Tuning a minibinder against a DUF2239 protein

The starting design is a helical minibinder of 69 residues that lies across the strands and loops of a DUF2239 domain-containing protein from Pseudomonadota.

Target sequence: MGRRTTFMVQTFEIHRKRLRPGNRDVAPTESGALKRAEAIAGRMPGAAALRIVADDETGELESVAIPGQFGEVPEDFAEQVSGG

Starting binder: SPEEDKAITEELISELESFVDELTSGLSKRKARRIKRALRNFKRKFRKFGPFIQKQLAIAFKKMMKRAA

Computed backbone of the complex, before any changes:
Amino acid sequence: MGRRTTFMVQTFEIHRKRLRPGNRDVAPTESGALKRAEAIAGRMPGAAALRIVADDETGELESVAIPGQFGEVPEDFAEQVSGG
Amino acid sequence: SPEEDKAITEELISELESFVDELTSGLSKRKARRIKRALRNFKRKFRKFGPFIQKQLAIAFKKMMKRAA
């Protein structure tokens, strides 16, 4: 019983007229990640919350999801979760 | 490009391997073996994701393994 869920926030910024990834940060809860991502999108071009589930004993990666996207988020970001 | 994506992937894997080597150098043989096996298992699915997600996954793995150590 080593299932561990990690919640993260990815920010996005504009560089040379293109969106690119900015900071990456860990949040303690999914709602916390969503609120932070939404708040950041009010000041930055965009942000997204992520949910990563893995087993901390075996290293098995179970799932990756994007429970929320706010503002400008690159199309290829969401596609990278679907495995291509 | 696919070639750039592959280079990013291999760089991240090398970083994870170095991280695990450093993390396990002061641990018991049993715990070190468990964490090294965890990296092997993690890498199998890690390769299926794109580079942005891989960077996030690497951060998550390091955090998870530091806690488990």
């Amino acid at each position: 019983m080593g299932r561990r869920t990690t919640f993260m926030v990815q920010t996005f910024e504009i560089h040379r007229k293109r969106l690119r990834p900015g900071n990456r940060d860990v949040a303690p809860t999914e709602s916390g990640a969503l609120k932070r991502a939404e708040a950041i999108a009010g000041r930055m071009p965009g942000a997204a919350a992520l949910r990563i589930v893995a087993d901390d004993e075996t290293g098995e990666l179970e799932s990756v999801a994007i429970p929320g996207q706010f503002g400008e988020v690159p199309e290829d970001f969401a596609e990278q979760v679907s495995g291509g | 490009s696919p070639e750039e994506d592959k280079a990013i992937t291999e760089e991240l894997i090398s970083e994870l391997e170095s991280f695990v080597d450093e993390l396990t150098s002061g641990l018991s043989k049993r715990k070190a073996r468990r964490i090294k096996r965890a990296l092997r298992n993690f890498k199998r699915k890690f390769r299926k994701f794109g580079p942005f997600i891989q960077k996030q996954l690497a951060i998550a793995f390091k955090k998870m393994m530091k806690r488990a150590a």

Every structure and binding outcome here comes from computation rather than experiment.

The binder's second helix follows the target loop from Thr58 to Leu61. Its third helix crosses the target's strands, covering Thr6, Met8, Arg24 and Ile52, and the connecting loop meets a target helix at Gln80 and Val81. Each variant is compared with the current lead, the best design up to that point.

Problem: Say we engineer p.Gly50Ser into the binder. Gain, loss, or no real change in predicted binding?

Solution: A gain, and the substitution is kept. In the connecting loop, Gly50 makes a backbone hydrogen bond to target Gln80, whereas serine rests against that residue. Binder Phe52 shifts from target Gln80 to Gln10, so the benefit may come from the loop and its neighbours resettling.

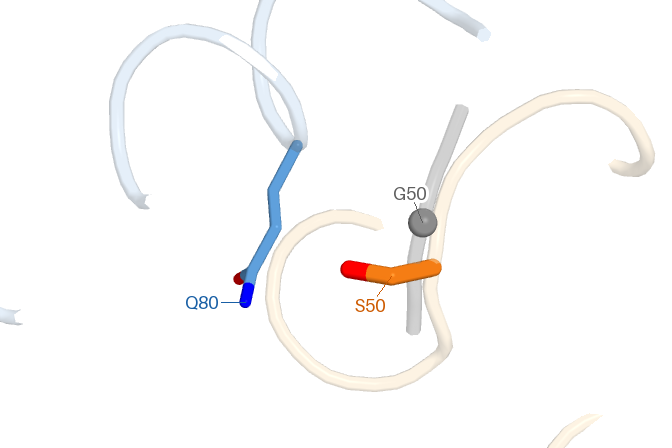
The p.Gly50Ser site beside target Gln80, with the old residue in gray, the new in orange and the target in blue. These views use one predicted model apiece and draw its polar contacts as dashes; the text counts only contacts that most of the models share.

Problem: How would you characterise the impact of p.Ile53Met on the modelled bound state?

Solution: It is stabilised, and this becomes the current lead. Early in the third helix, isoleucine touches target Gln80 and Val81. Methionine keeps Val81 and reaches Ile52 and Val64, suggesting that a longer, flexible chain suits this hydrophobic patch.

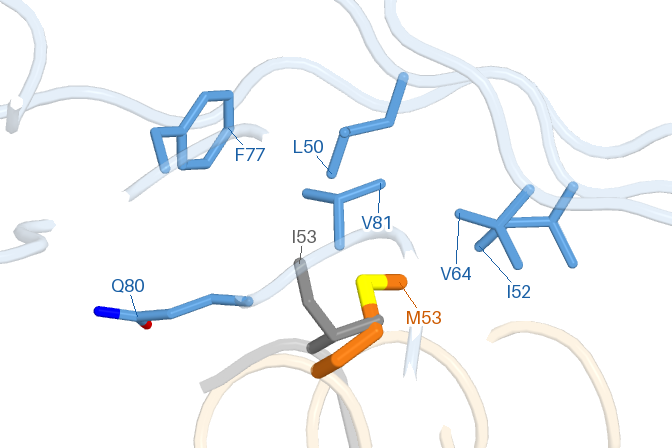
The p.Ile53Met site among target Ile52, Val64, Gln80 and Val81.

Problem: Does p.Ser50Pro reduce the binder's predicted affinity for the target?

Solution: Yes, sharply. Serine only grazes target Gln80 in the current lead, yet with proline the binder cannot be placed reliably at all. Proline's ring may forbid a loop shape that glycine and serine allow. Serine stays.

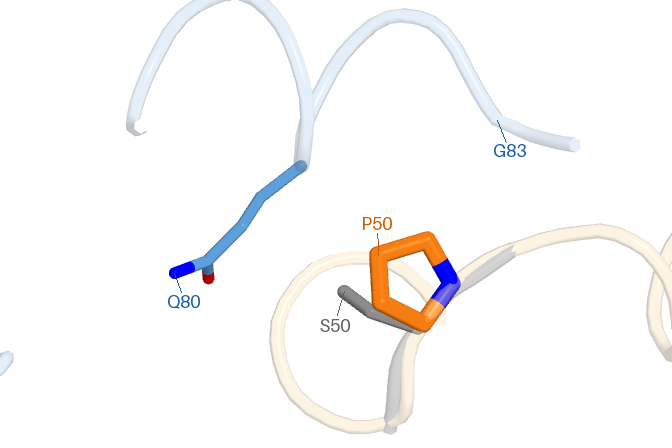
The p.Ser50Pro variant laid onto the earlier design's pose, near target Gln80 and Gly83.

Problem: Say we introduce p.Gln56Asn. Does predicted binding rise, fall or hold?

Solution: It rises greatly, and asparagine is carried forward. Both amides sit against target Met8, Arg24 and Leu50 and hydrogen bond to Gln10, so these contacts alone do not explain the jump. The shorter chain may let the third helix seat better: binder Ser50 gains a hydrogen bond to target Gln80, and binder Met53 now meets target Leu50.

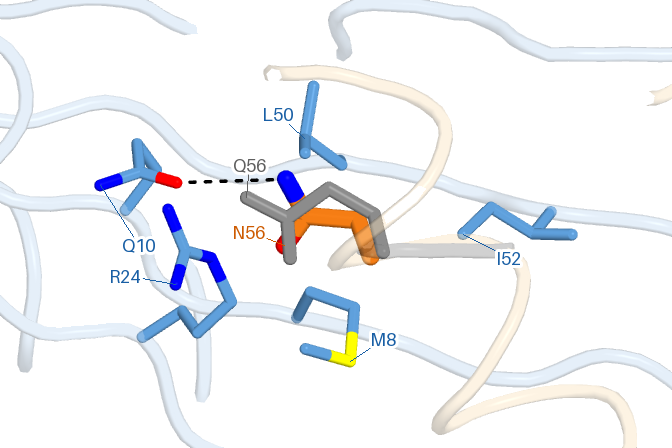
The p.Gln56Asn site facing target Met8, Gln10, Arg24 and Leu50.

Problem: What does p.Phe52Glu do to the modelled bound state?

Solution: It is essentially unaltered, so phenylalanine stays. At the start of the third helix, the ring covers target Gln10, Phe12, Pro21, Phe77 and Gln80. Glutamate retains only Pro21 but forms a salt bridge with target Arg24, which may offset the lost packing.

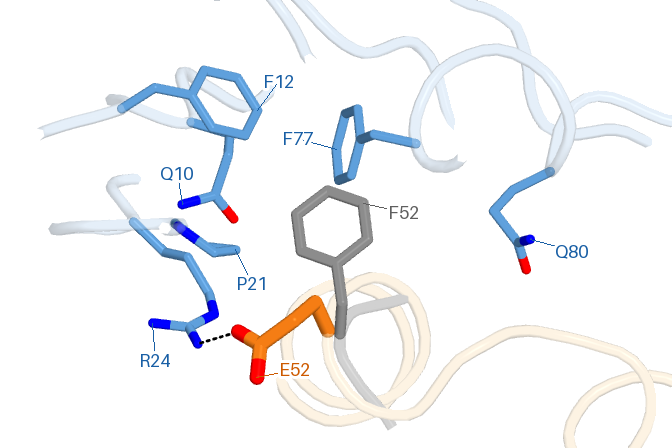
The p.Phe52Glu site with target Phe12, Pro21, Arg24 and Phe77.

Problem: Does p.Met64Ser lower the expected affinity?

Solution: Yes, by a large margin, and it is dropped. Late in the third helix, methionine spans target Arg4, Ala54, Asp55 and Asp56. Serine scarcely reaches Arg4 and Asp56, and binder Phe42 also loses its packing on the target loop. The long side chain probably anchors this end of the interface.

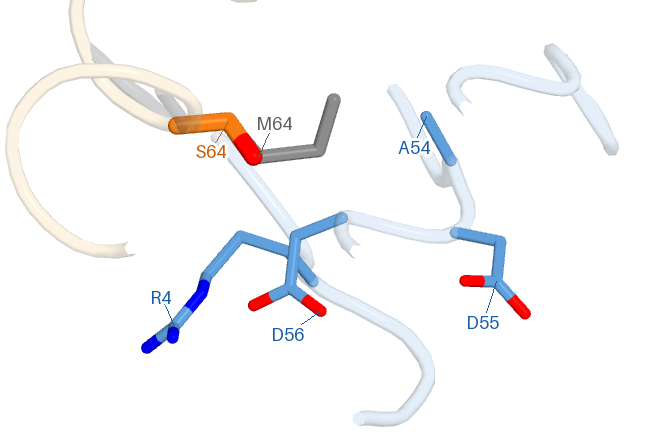
The p.Met64Ser site against target Arg4, Ala54, Asp55 and Asp56.

Problem: Say we build in p.Asn56Tyr. Gain, loss, or no real change in computed binding?

Solution: A large loss, so asparagine remains. Tyrosine still touches target Met8 and Arg24 but gives up Leu50 and the hydrogen bond to Gln10. The bond from binder Ser50 to target Gln80 also goes, as though the bulky ring unseats the helix.

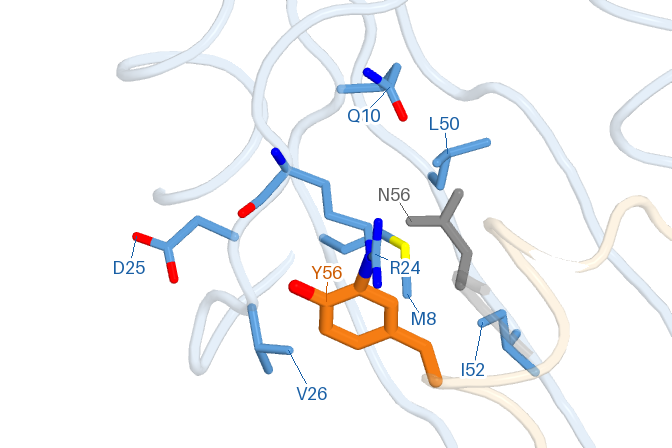
The p.Asn56Tyr site among target Met8, Gln10, Arg24 and Leu50.

Problem: How does p.Lys45Gln affect the stability of the modelled complex?

Solution: Hardly at all, and the current lead stands. On the second helix, lysine forms a salt bridge with target Glu60. Glutamine merely touches Glu60 but preserves the packing and hydrogen bond with target Leu61, so the charge looks dispensable.

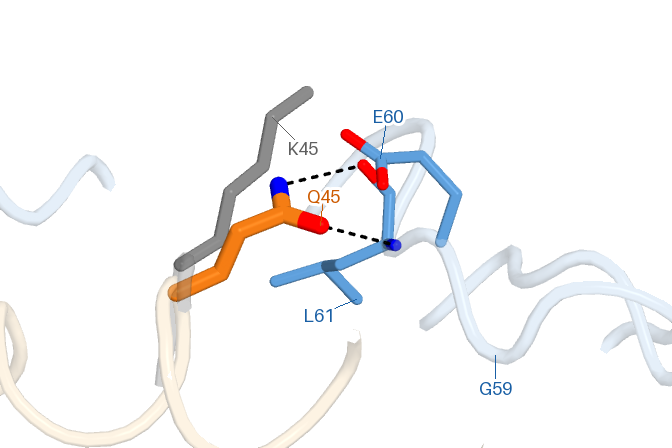
The p.Lys45Gln site beside target Gly59, Glu60 and Leu61.

Problem: Does p.Lys63Ile weaken predicted affinity?

Solution: No, it leaves it about as is, and lysine is retained. Both side chains lean from the third helix onto target Val26. Lysine's hydrocarbon stem presumably supplies all the nonpolar surface this contact needs.

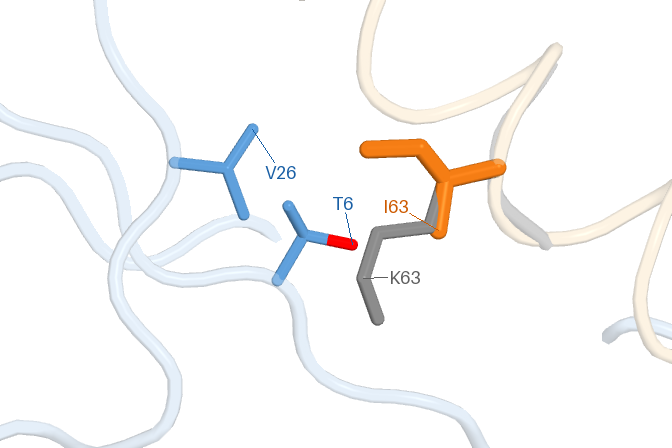
The p.Lys63Ile site near target Thr6 and Val26.

Problem: Suppose we make p.Ala60Ser. Is binding predicted to improve, worsen or stay put?

Solution: It stays put, and so does the current lead. Midway along the third helix, alanine fits against target Thr6 and Ile52. Serine keeps both and adds a hydrogen bond to Thr6, which may only repay the cost of taking its hydroxyl out of water.

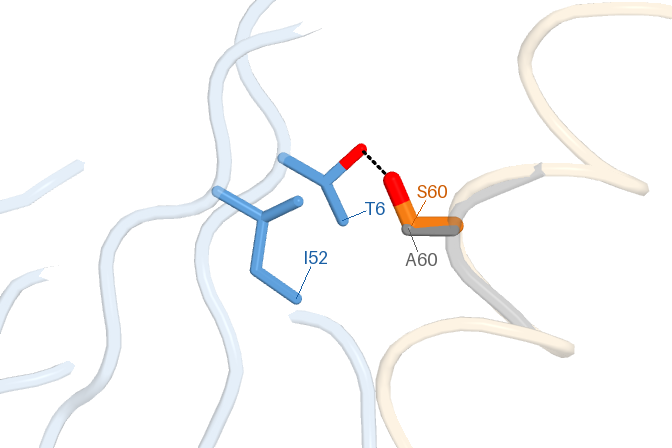
The p.Ala60Ser site against target Thr6 and Ile52.

Problem: How would you describe the effect of p.Arg37Tyr on the computed bound state?

Solution: It is about as stable as before, so arginine stays. That second-helix residue only brushes target Thr58. Tyrosine makes fuller contact, but packing at this edge seems to count for little.

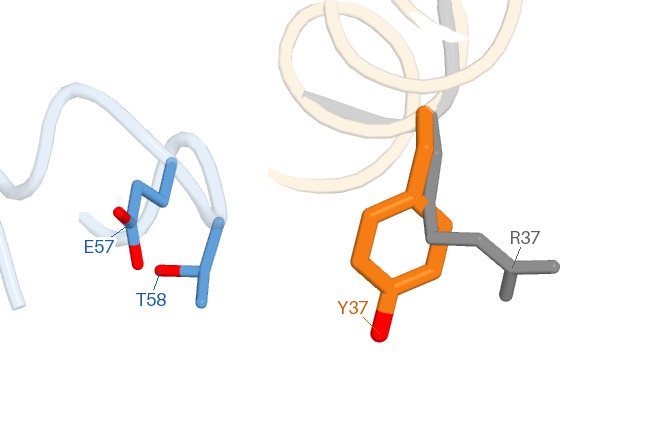
The p.Arg37Tyr site beside target Glu57 and Thr58.

Problem: Does p.Ile59Val reduce the modelled affinity?

Solution: No, it is much the same, and isoleucine remains. From the third helix, isoleucine touches target Met8 and Arg24, while the shorter valine reaches only Met8. The extra carbon apparently adds little.

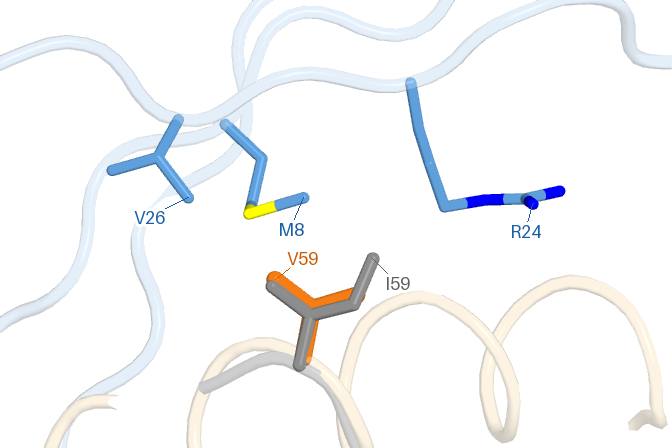
The p.Ile59Val site with target Met8, Arg24 and Val26.

Problem: Say we engineer in p.Arg67Lys. Gain, loss, or no real change in expected binding?

Solution: No real change, so it is not adopted. Near the binder's end, arginine sits close to the like charge of target Arg4. Lysine makes no lasting target contact, so any repulsion it relieves is probably minor.

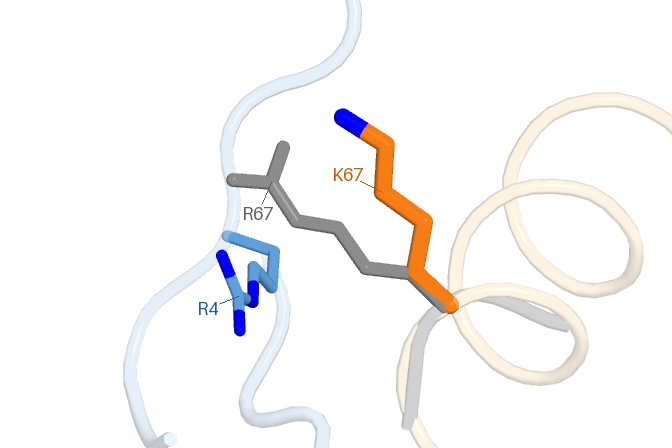
The p.Arg67Lys site near target Arg4.

Problem: What is the impact of p.Lys63Pro on the modelled bound state?

Solution: It is destabilised, and the variant is set aside. The contact with target Val26, which lysine and isoleucine both make, disappears, and binder Met64 loses target Asp55. Proline cannot donate a backbone hydrogen bond and likely distorts the third helix.

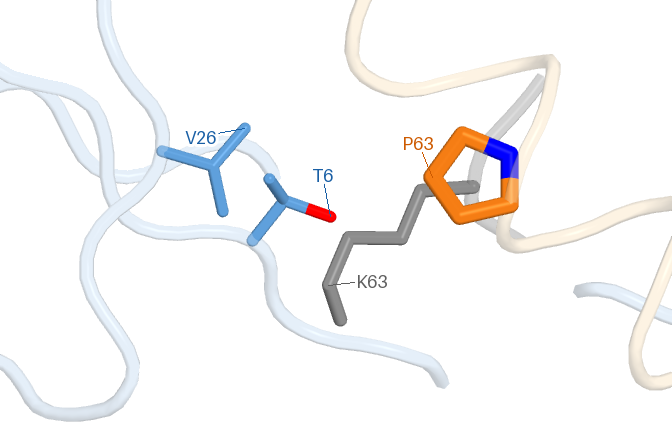
The p.Lys63Pro site near target Thr6 and Val26.

Problem: Does p.Lys45Arg cost the binder any predicted affinity?

Solution: No, it holds roughly level, and lysine stays. Arginine lacks lysine's salt bridge to target Glu60 but still lies against Leu61 and bonds to its backbone. As with glutamine, that appears to be enough.

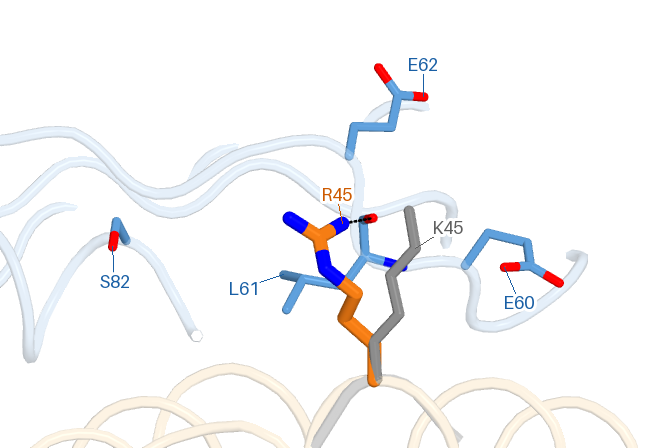
The p.Lys45Arg site beside target Glu60 and Leu61.

Problem: Say we try p.Asn56Gly. Does computed binding rise, fall or hold?

Solution: It falls, so asparagine is kept. Glycine has only faint contact with target Met8, Arg24 and Ile52, and no side chain to bond with Gln10. The contacts that binder Ser50 and Met53 gained alongside asparagine vanish too, suggesting that this position helps seat its neighbours.

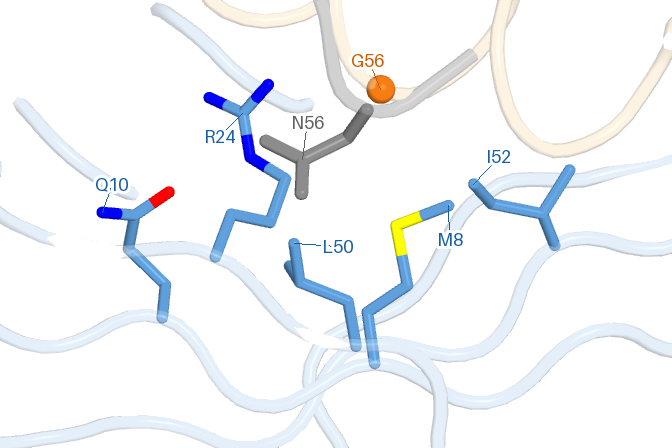
The p.Asn56Gly site facing target Met8, Gln10, Arg24 and Ile52.

Problem: How does the modelled bound state respond to p.Lys48Asp?

Solution: It is effectively unaltered, and the current lead stands. At the end of the second helix, either residue just skims target Gly83 and Gly84, probably too loosely for the charge reversal to matter.

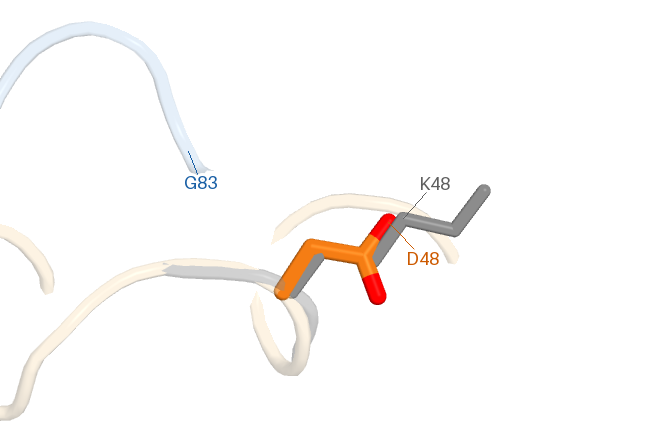
The p.Lys48Asp site near target Gly83.

The best design is p.Gly50Ser + p.Ile53Met + p.Gln56Asn. It is predicted to bind far better than the start, with a confidently modelled interface.

Final binder: SPEEDKAITEELISELESFVDELTSGLSKRKARRIKRALRNFKRKFRKFSPFMQKNLAIAFKKMMKRAA

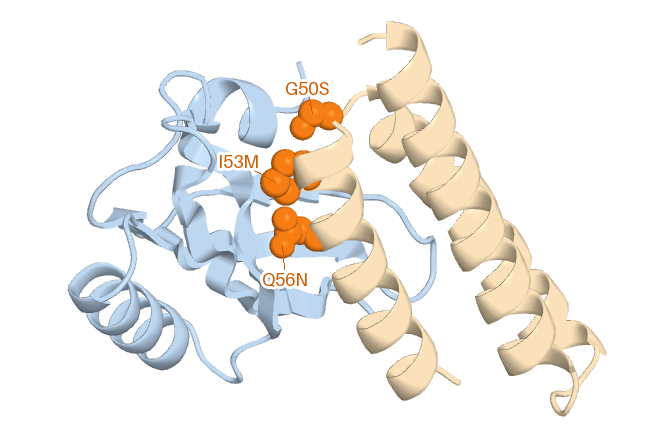
The final complex, with the target in pale blue, the binder in pale orange and the side chains from p.Gly50Ser + p.Ile53Met + p.Gln56Asn as orange spheres.

The predictions favor a close fit along the binder's third helix and the loop before it. Position 56 does best with a compact amide that bonds to target Gln10: asparagine beats glutamine, tyrosine and glycine. Methionine is favored at 53, reaching into the target's hydrophobic patch, and at 64, spanning target Arg4 and Ala54 to Asp56. Serine is the preferred residue tried at 50, beside target Gln80.

Other binder positions are more forgiving. Position 45 accepts long polar side chains that bond to the backbone of target Leu61, 52 can trade aromatic packing for a salt bridge, and 60 takes alanine or serine. Edge substitutions at 37, 48 and 67 bring no predicted benefit. The changes the predictions warn against are proline at 50 or 63, a bulky or absent side chain at 56, and a small polar replacement for Met64.